Designing a minibinder against a ThiF family protein from Paenibacillus sp. yr247

Target sequence: MNSLMYKDHRIPLLQFTIIGVGANGSHFFRSLCQDLRTHLNRPGFDKAPSFKLGHIMLVDGDVCESKNLANQVFDKDDVGEHKVIALAERYGEHYDLPILRYPEYVRDIDTLNNLMGVPEHNPKTTMFMPVLIGMIDNVRP

Starting binder, 75 residues: MYSFAFSADPQFEVVRDLFEEILERLRDFGKLRYFAVFGEDKVIVAETDDDGEVKVHEGPKDDAEEILREFLSLQ

Computed backbone of the complex, before any changes:
């Protein structure tokens, strides 16, 4: 018997921060939206969701260029737009998800902490659980 | 497969299926660079190595600042 289970009845409040929405990151973000929408919908009666979603924060300083169209989810109408803005407009509306965008590069821990900051929530019923995902195309040696 | 071994911590167990699905998606679309989930008492980090294998480790919540600094050093 796992006695730890019955001490905590709070529901996780998930808050995603995705750093990098280039080639791998843009495709992952689209798939994450699908997965989250599937998990948030009730596929039958009486099913309550196992978590709440706070928001999904997209972080990338890049602007879409024509060279990005070959291997990223962007199209020619996105050229000249910040990648995070194009993605938020396209998939936030399509999946009805709360997408925030930060069209800058994050280089310091204070900024990263602020982006991952705690929302207002009732700590008696929800437990804040931030998630950081790095899908950066460029790796420093 | 995933080597995502959550401890018996109830806060991670209820979201295990979602997180395992996310990690599988990350492998399908390219290299997983960094995945960290922060609970009240511990943090779980997953990274993909050069061979495409996902490595998962757990640490106390006090490691959170070091984890964020490590992530920033990868950029």
């Amino acid at each position: 018997m796992n006695s730890l289970m019955y001490k905590d009845h709070r529901i996780p409040l998930l808050q995603f921060t995705i750093i990098g929405v280039g080639a791998n990151g843009s495709h992952f973000f689209r798939s994450l939206c699908q997965d989250l929408r599937t998990h948030l919908n009730r596929p039958g009666f009486d099913k309550a969701p196992s978590f709440k979603l706070g928001h999904i924060m997209l972080v990338d300083g890049d602007v879409c260029e024509s060279k990005n169209l070959a291997n990223q989810v962007f199209d020619k109408d996105d050229v000249g737009e910040h990648k995070v803005i194009a993605l938020a407009e396209r998939y936030g509306e399509h999946y009805d998800l709360p997408i925030l965008r930060y069209p800058e590069y994050v280089r310091d821990i204070d900024t990263l902490n602020n982006l991952m900051g705690v929302p207002e929530h009732n700590p008696k019923t929800t437990m804040f659980m931030p998630v950081l995902i790095g899908m950066i195309d460029n790796v420093r040696p | 497969m995933y080597s995502f071994a959550f401890s018996a911590d109830p806060q991670f167990e209820v979201v295990r299926d979602l997180f395992e699905e996310i990690l599988e998606r990350l492998r399908d679309f390219g290299k997983l660079r960094y995945f960290a989930v922060f609970g009240e008492d511990k943090v779980i980090v997953a990274e993909t190595d050069d061979d495409g294998e996902v490595k998962v480790h757990e640490g106390p919540k006090d490691d959170a600042e070091e984890i964020l600094r490590e992530f920033l050093s990868l950029q």

The binder's first strand pairs with the target's strand running from M127 to M135. Its first helix lies across a largely hydrophobic surface that includes target L14, F28, L36 and F51, while its second helix meets target I109, L112 and M116. All structures and binding effects here are computed, not measured. Each variant is compared with the parent, meaning the best design so far, and every edit is in the binder.

1. Checked in silico, Q11E with Y34M looks like an upgrade and becomes the parent. M34 gives up the tyrosine's contact with target L132 but keeps the backbone hydrogen bond to G134, and binder R33 gains one to G134 too. E11 only grazes target M127, where glutamine was packed. Better strand pairing may outweigh the lost packing, though neither edit is tested alone.

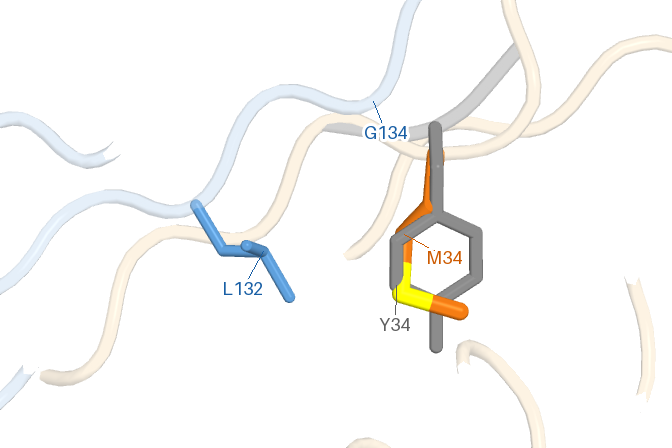
Y34M beside target L132 and G134, with the old side chain in gray, the new one in orange and target residues in blue. Here and below, any dashes link polar atoms that lie close in one sampled model; the text counts only contacts that most of the models share.

2. Following R25N and A36Y, the complex is predicted to be far less stable. R25 lies against target F28 and S31 and forms a salt bridge with D35. The shorter, neutral asparagine hydrogen-bonds to S31 and D35 but loses the charge pairing and packing, a plausible cost. Y36 adds side-chain contact with target L132, which does not rescue the pair.

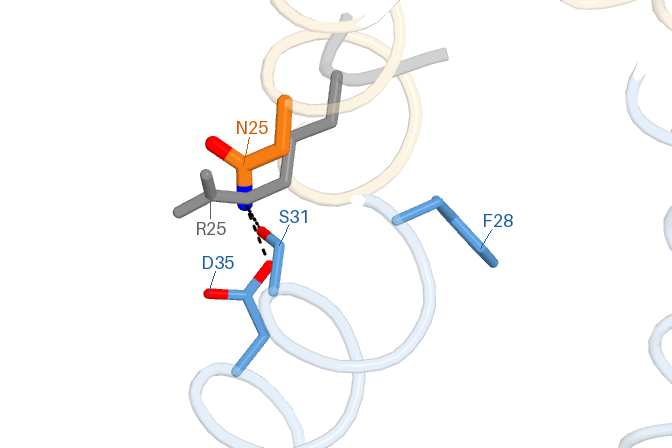
R25N with target F28, S31 and D35.

3. In this model, L18S with Q75W appears to leave the binder much worse at binding. L18, in the first helix, nestles against target L36, H39 and F51. Serine keeps only F51 and hydrogen-bonds to S50, while binder V15 loses its own F51 contact. The terminal W75 reaches target I19 and I136, but that probably cannot repay the lost hydrophobic packing.

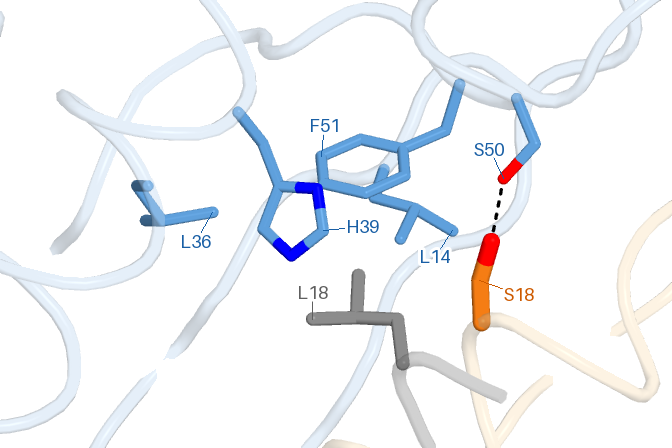
L18S among target L14, L36, H39, S50 and F51.

4. According to the prediction, L26M with Q75V makes the binder worse at holding the target. M26 retains the leucine's contacts with target F28 and M135 and adds I133, while V75 settles against I136. The contacts do not explain the drop, although a flexible methionine can cost more to hold in place than a leucine.

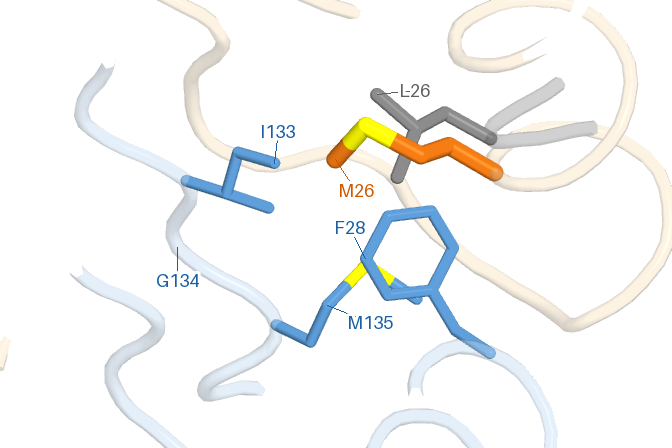
L26M near target F28, I133, G134 and M135.

5. Predicted binding after E11A and L72I is worse than the parent's. In the second helix, I72 touches the same target residues as leucine, V106 through I109 and L112. A11 sits closer against target M127 and M129, while binder F19 loses M129. That loss may matter, as may isoleucine's beta branch, which suits a helix less well.

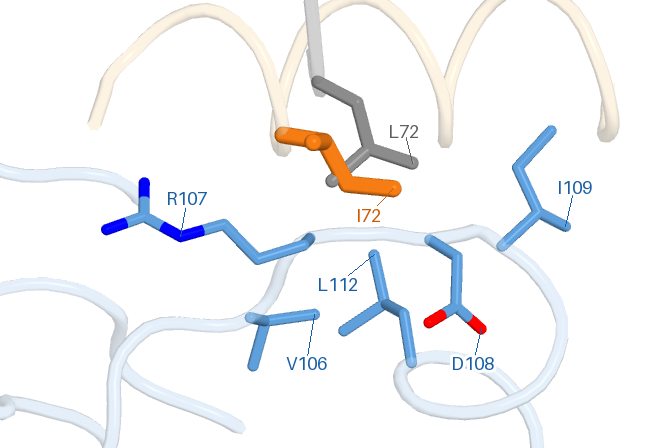
L72I against target V106, R107, D108, I109 and L112.

6. K31E with R33I likely gives a better binder than the parent, and both edits are carried forward. K31 only skims the target, whereas E31 rests on target I136 and forms a backbone hydrogen bond with it. I33 keeps the backbone bond to target G134 and adds packing against G134, M135 and I136. Isoleucine suits both a strand and these nonpolar neighbours, so the gain may come from a longer, snugger pairing, though the edits cannot be separated.

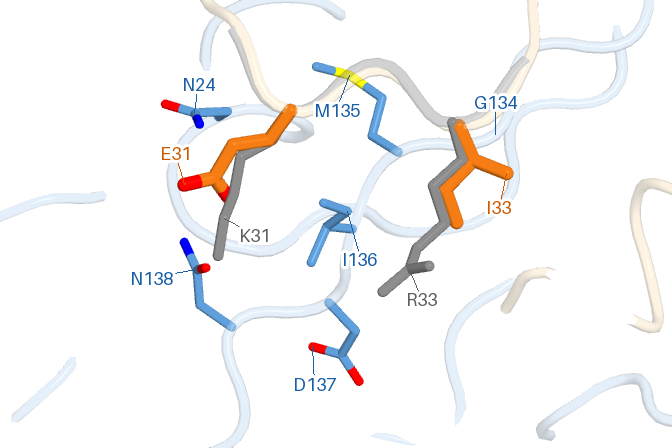
K31E and R33I alongside target N24 and G134 through N138.

7. Checked in silico, E11A with A36I looks like a downgrade. A11 contacts target P12 and M127, and I36 adds side-chain packing to its backbone bond with L132. Further along, binder I33 loses its bond to target G134, and the I136 bond passes from binder E31 to L32. Extra bulk at 36 may disturb the pairing, but E11A also appears in an earlier setback.

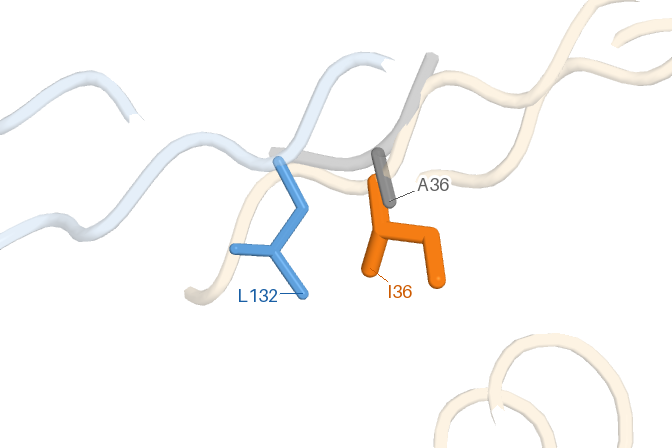
A36I next to target L132.

8. Following F19E and M34Q, the modelled complex is far less stable. F19 reaches from the first helix to target L14, M129 and V131, while glutamate finds no lasting contact. Binder V15 also loses target L14. Q34 preserves the backbone bond to target G134, so the likelier cause is replacing an aromatic ring with a charge at a hydrophobic patch.

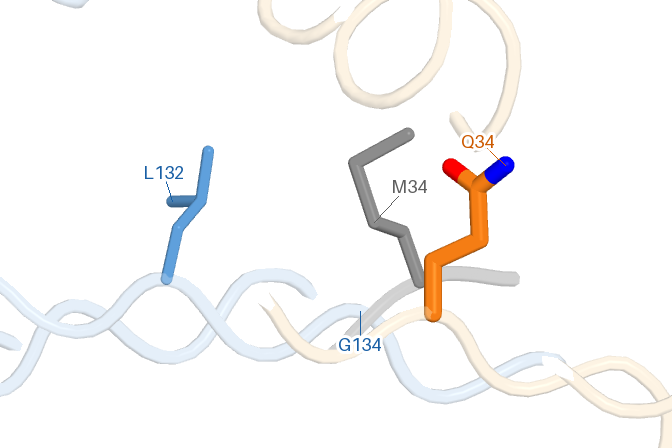
M34Q with target L132 and G134.

9. In this model, V15M with Q75W appears to weaken binding. M15 meets target P12, L14 and F51 just as valine does, but binder F19 loses target V131 and binder V37 loses M129, perhaps because the longer side chain crowds them. W75 trades glutamine's hydrogen bond to the target V106 backbone for contact with I19 and G20.

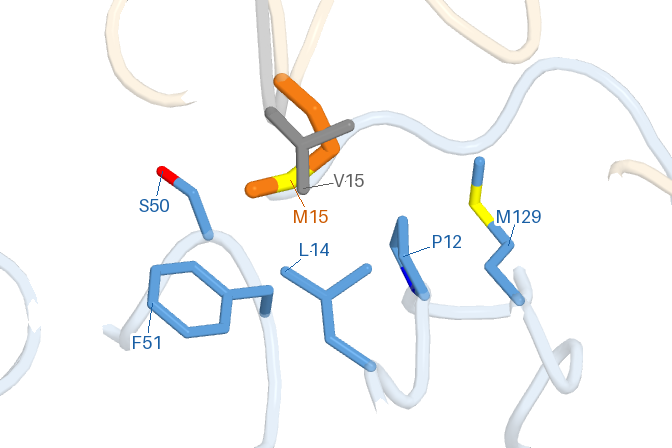
V15M among target P12, L14, S50, F51 and M129.

10. According to the prediction, F38Y with L72A makes the binder much worse at holding the target. Alanine is too short to keep the leucine's contacts with target V106, I109 and L112, probably leaving a gap. Y38 stays paired with target P130 but exchanges M116 for L132. Binder E31 and I33 also lose their backbone bonds to the target.

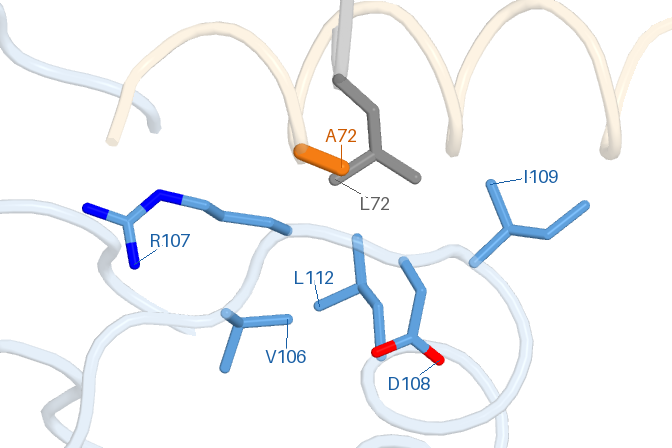
L72A facing target V106, R107, D108, I109 and L112.

11. Predicted binding after F12V and E31L is far below the parent's. The loop residue F12 leans on target M129, which the smaller valine hardly reaches, and binder V15 loses target L14. L31 keeps the backbone bond to target I136 but shifts its packing to N24 and M135. Losing the ring may loosen the start of the first helix, though either edit could contribute.

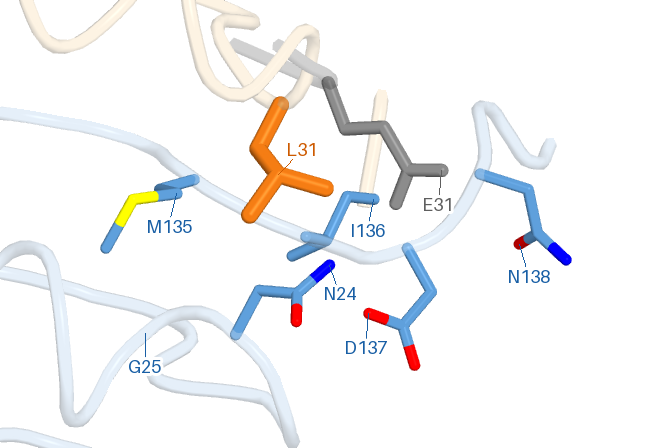
E31L near target N24, G25 and M135 through N138.

12. A36V with F71W likely gives a poorer binder than the parent. In the second helix, W71 keeps the phenylalanine's contacts with target I19 and G134 but loses L132. V36 remains paired with L132, yet binder I33 loses its G134 bond and the I136 bond moves to binder L32. The same shift accompanies A36I, suggesting limited room here, although the larger tryptophan could also be responsible.

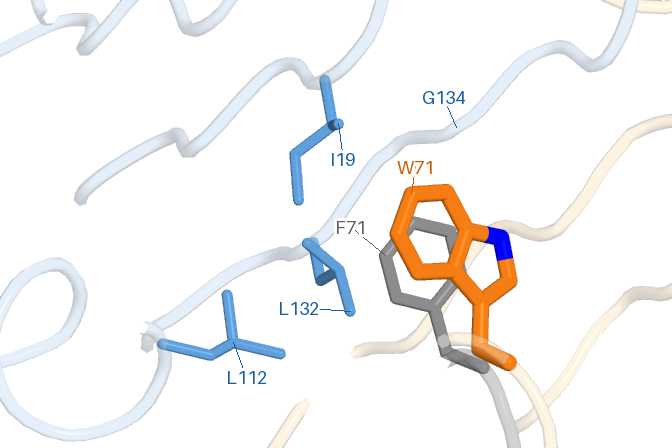
F71W with target I19, L112, L132 and G134.

13. Checked in silico, V37T with L72M looks like a large downgrade. Threonine is about valine's size, but it gives up packing against target M129 and V131 and hydrogen-bonds to the P130 backbone instead. M72 keeps most of the leucine's neighbours but loses target I109. Both edits sacrifice hydrophobic contact, which the new polar bond apparently cannot replace.

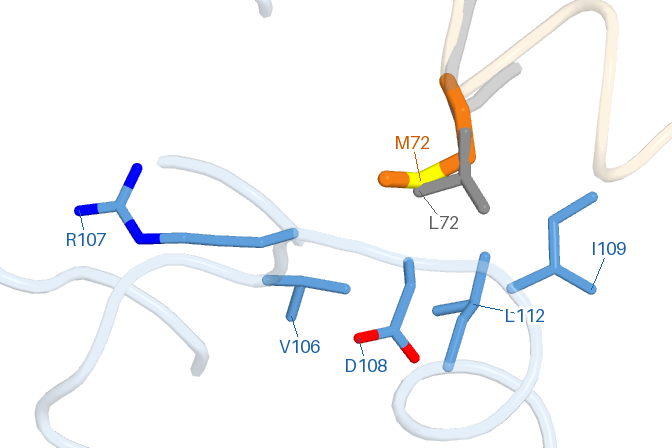
L72M against target V106, R107, D108, I109 and L112.

14. Following F19R and Q75S, the complex is computed to be far less stable. Like glutamate before it, arginine holds none of F19's contacts with target L14, M129 and V131, and binder V37 loses M129 as well. S75 swaps the hydrogen bond to target V106 for a backbone-mediated one to R140. With both charges faring badly at 19, the patch seems to need a nonpolar partner.

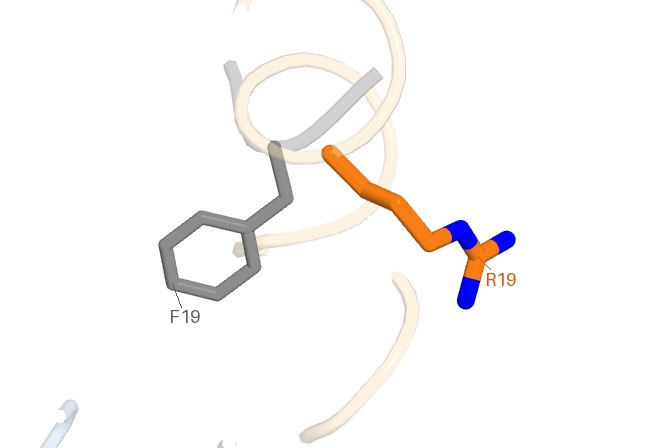
F19R, with the old binder laid onto the new pose and no target residue close enough to be drawn.

15. In this model, L18I with F38Y appears to leave the binder far worse at binding. I18 still meets target L36, H39 and F51, and Y38 still meets M116 and P130, so the contacts offer no explanation. Beta branching in the helix or a hydroxyl in nonpolar surroundings could be costly, but both are guesses.

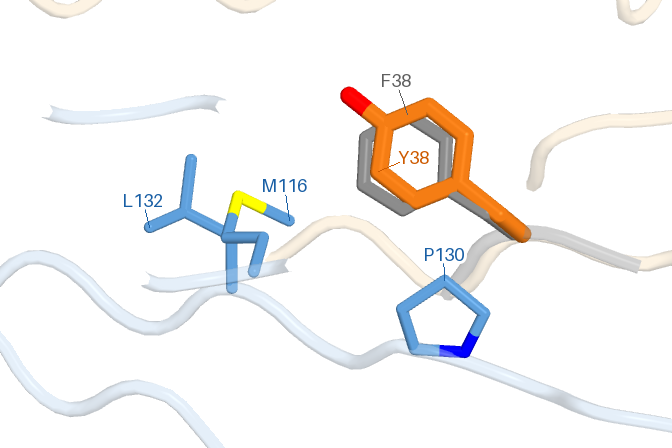
F38Y beside target M116, P130 and L132.

16. According to the prediction, L32S with M34R weakens the binder's hold on the target. Where L32 only brushes the target, S32 hydrogen-bonds to N138 and takes over the I136 backbone bond and packing from binder E31. R34 stays paired with target G134, but binder I33 does not. The new bonds seem to rearrange the end of the pairing without strengthening it.

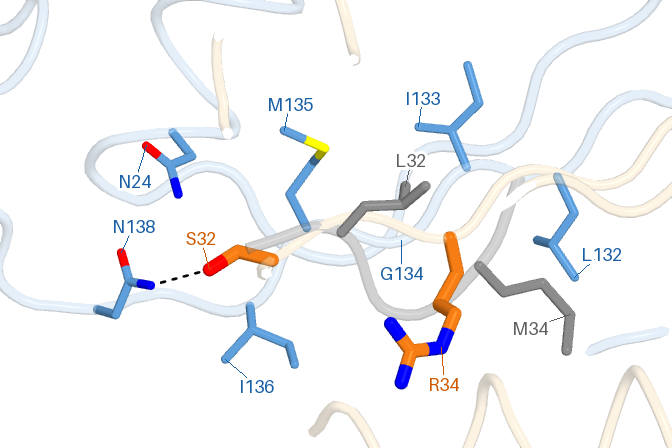
L32S and M34R with target N24, L132 through I136, and N138.

17. Predicted binding after E31L and L68P is worse than the parent's. L31 preserves both the backbone bond and the packing with target I136. L68 spans target I109, L112 and M116, whereas proline keeps only L112 and lacks the backbone NH that a helix relies on. That makes L68P the natural suspect, though E31L also features in an earlier drop.

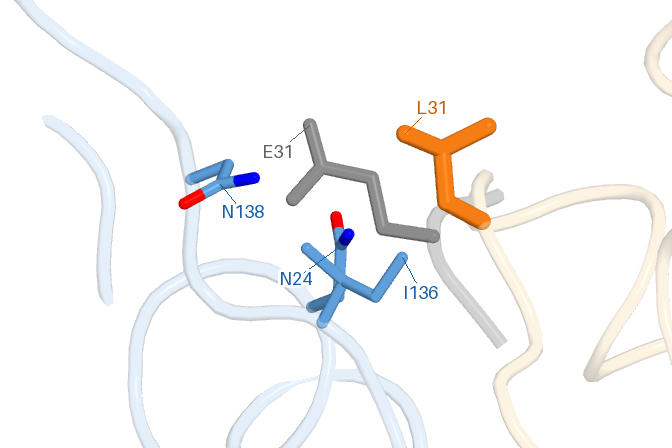
E31L near target N24, I136 and N138.

The best design overall is variant 6, which carries Q11E, K31E, R33I and Y34M and is predicted to bind far better than the starting binder.

Final sequence: MYSFAFSADPEFEVVRDLFEEILERLRDFGELIMFAVFGEDKVIVAETDDDGEVKVHEGPKDDAEEILREFLSLQ

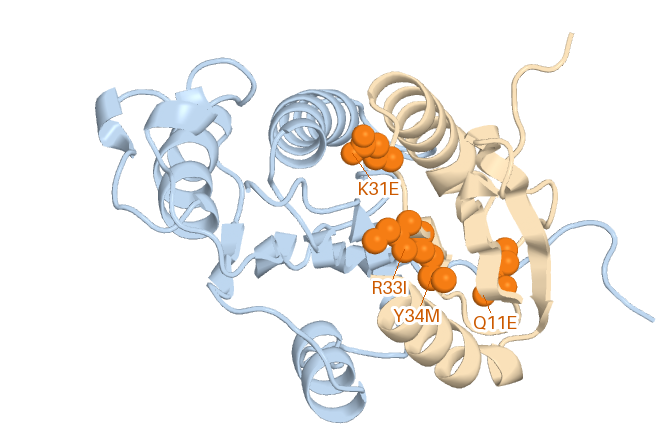
The final complex, with the target in pale blue, the binder in pale orange and the side chains that differ from the start as orange spheres.

So what does this target want? Since the edits come in pairs, preferences at single positions are inferences. The predictions favor a continuous strand pairing, with binder residues 38, 36, 34, 33 and 31 hydrogen-bonded through their backbones to target P130, L132, G134 and I136. Along that stretch they favor glutamate at 31, isoleucine at 33, methionine at 34, a small alanine at 36, and the nonpolar V37 and F38.

On the first helix and the loop before it, they favor binder F12, V15, L18, F19 and L26 covering the hydrophobic surface, with R25 long enough and suitably charged to pair with target D35. On the second helix, they favor binder L68 and L72 against target I109 and L112, and F71 against I19 and L132.

The models argue against charged or polar replacements at binder 18, 19 and 37, extra bulk at 15, 36 and 71, smaller side chains at 12 and 72, and proline at 68. No replacement of Q75 appears in an improved variant. Even conservative swaps such as L18I, F38Y and L72I turn up only in poorer predicted binders, so keeping or adding contacts does not by itself make a better fit.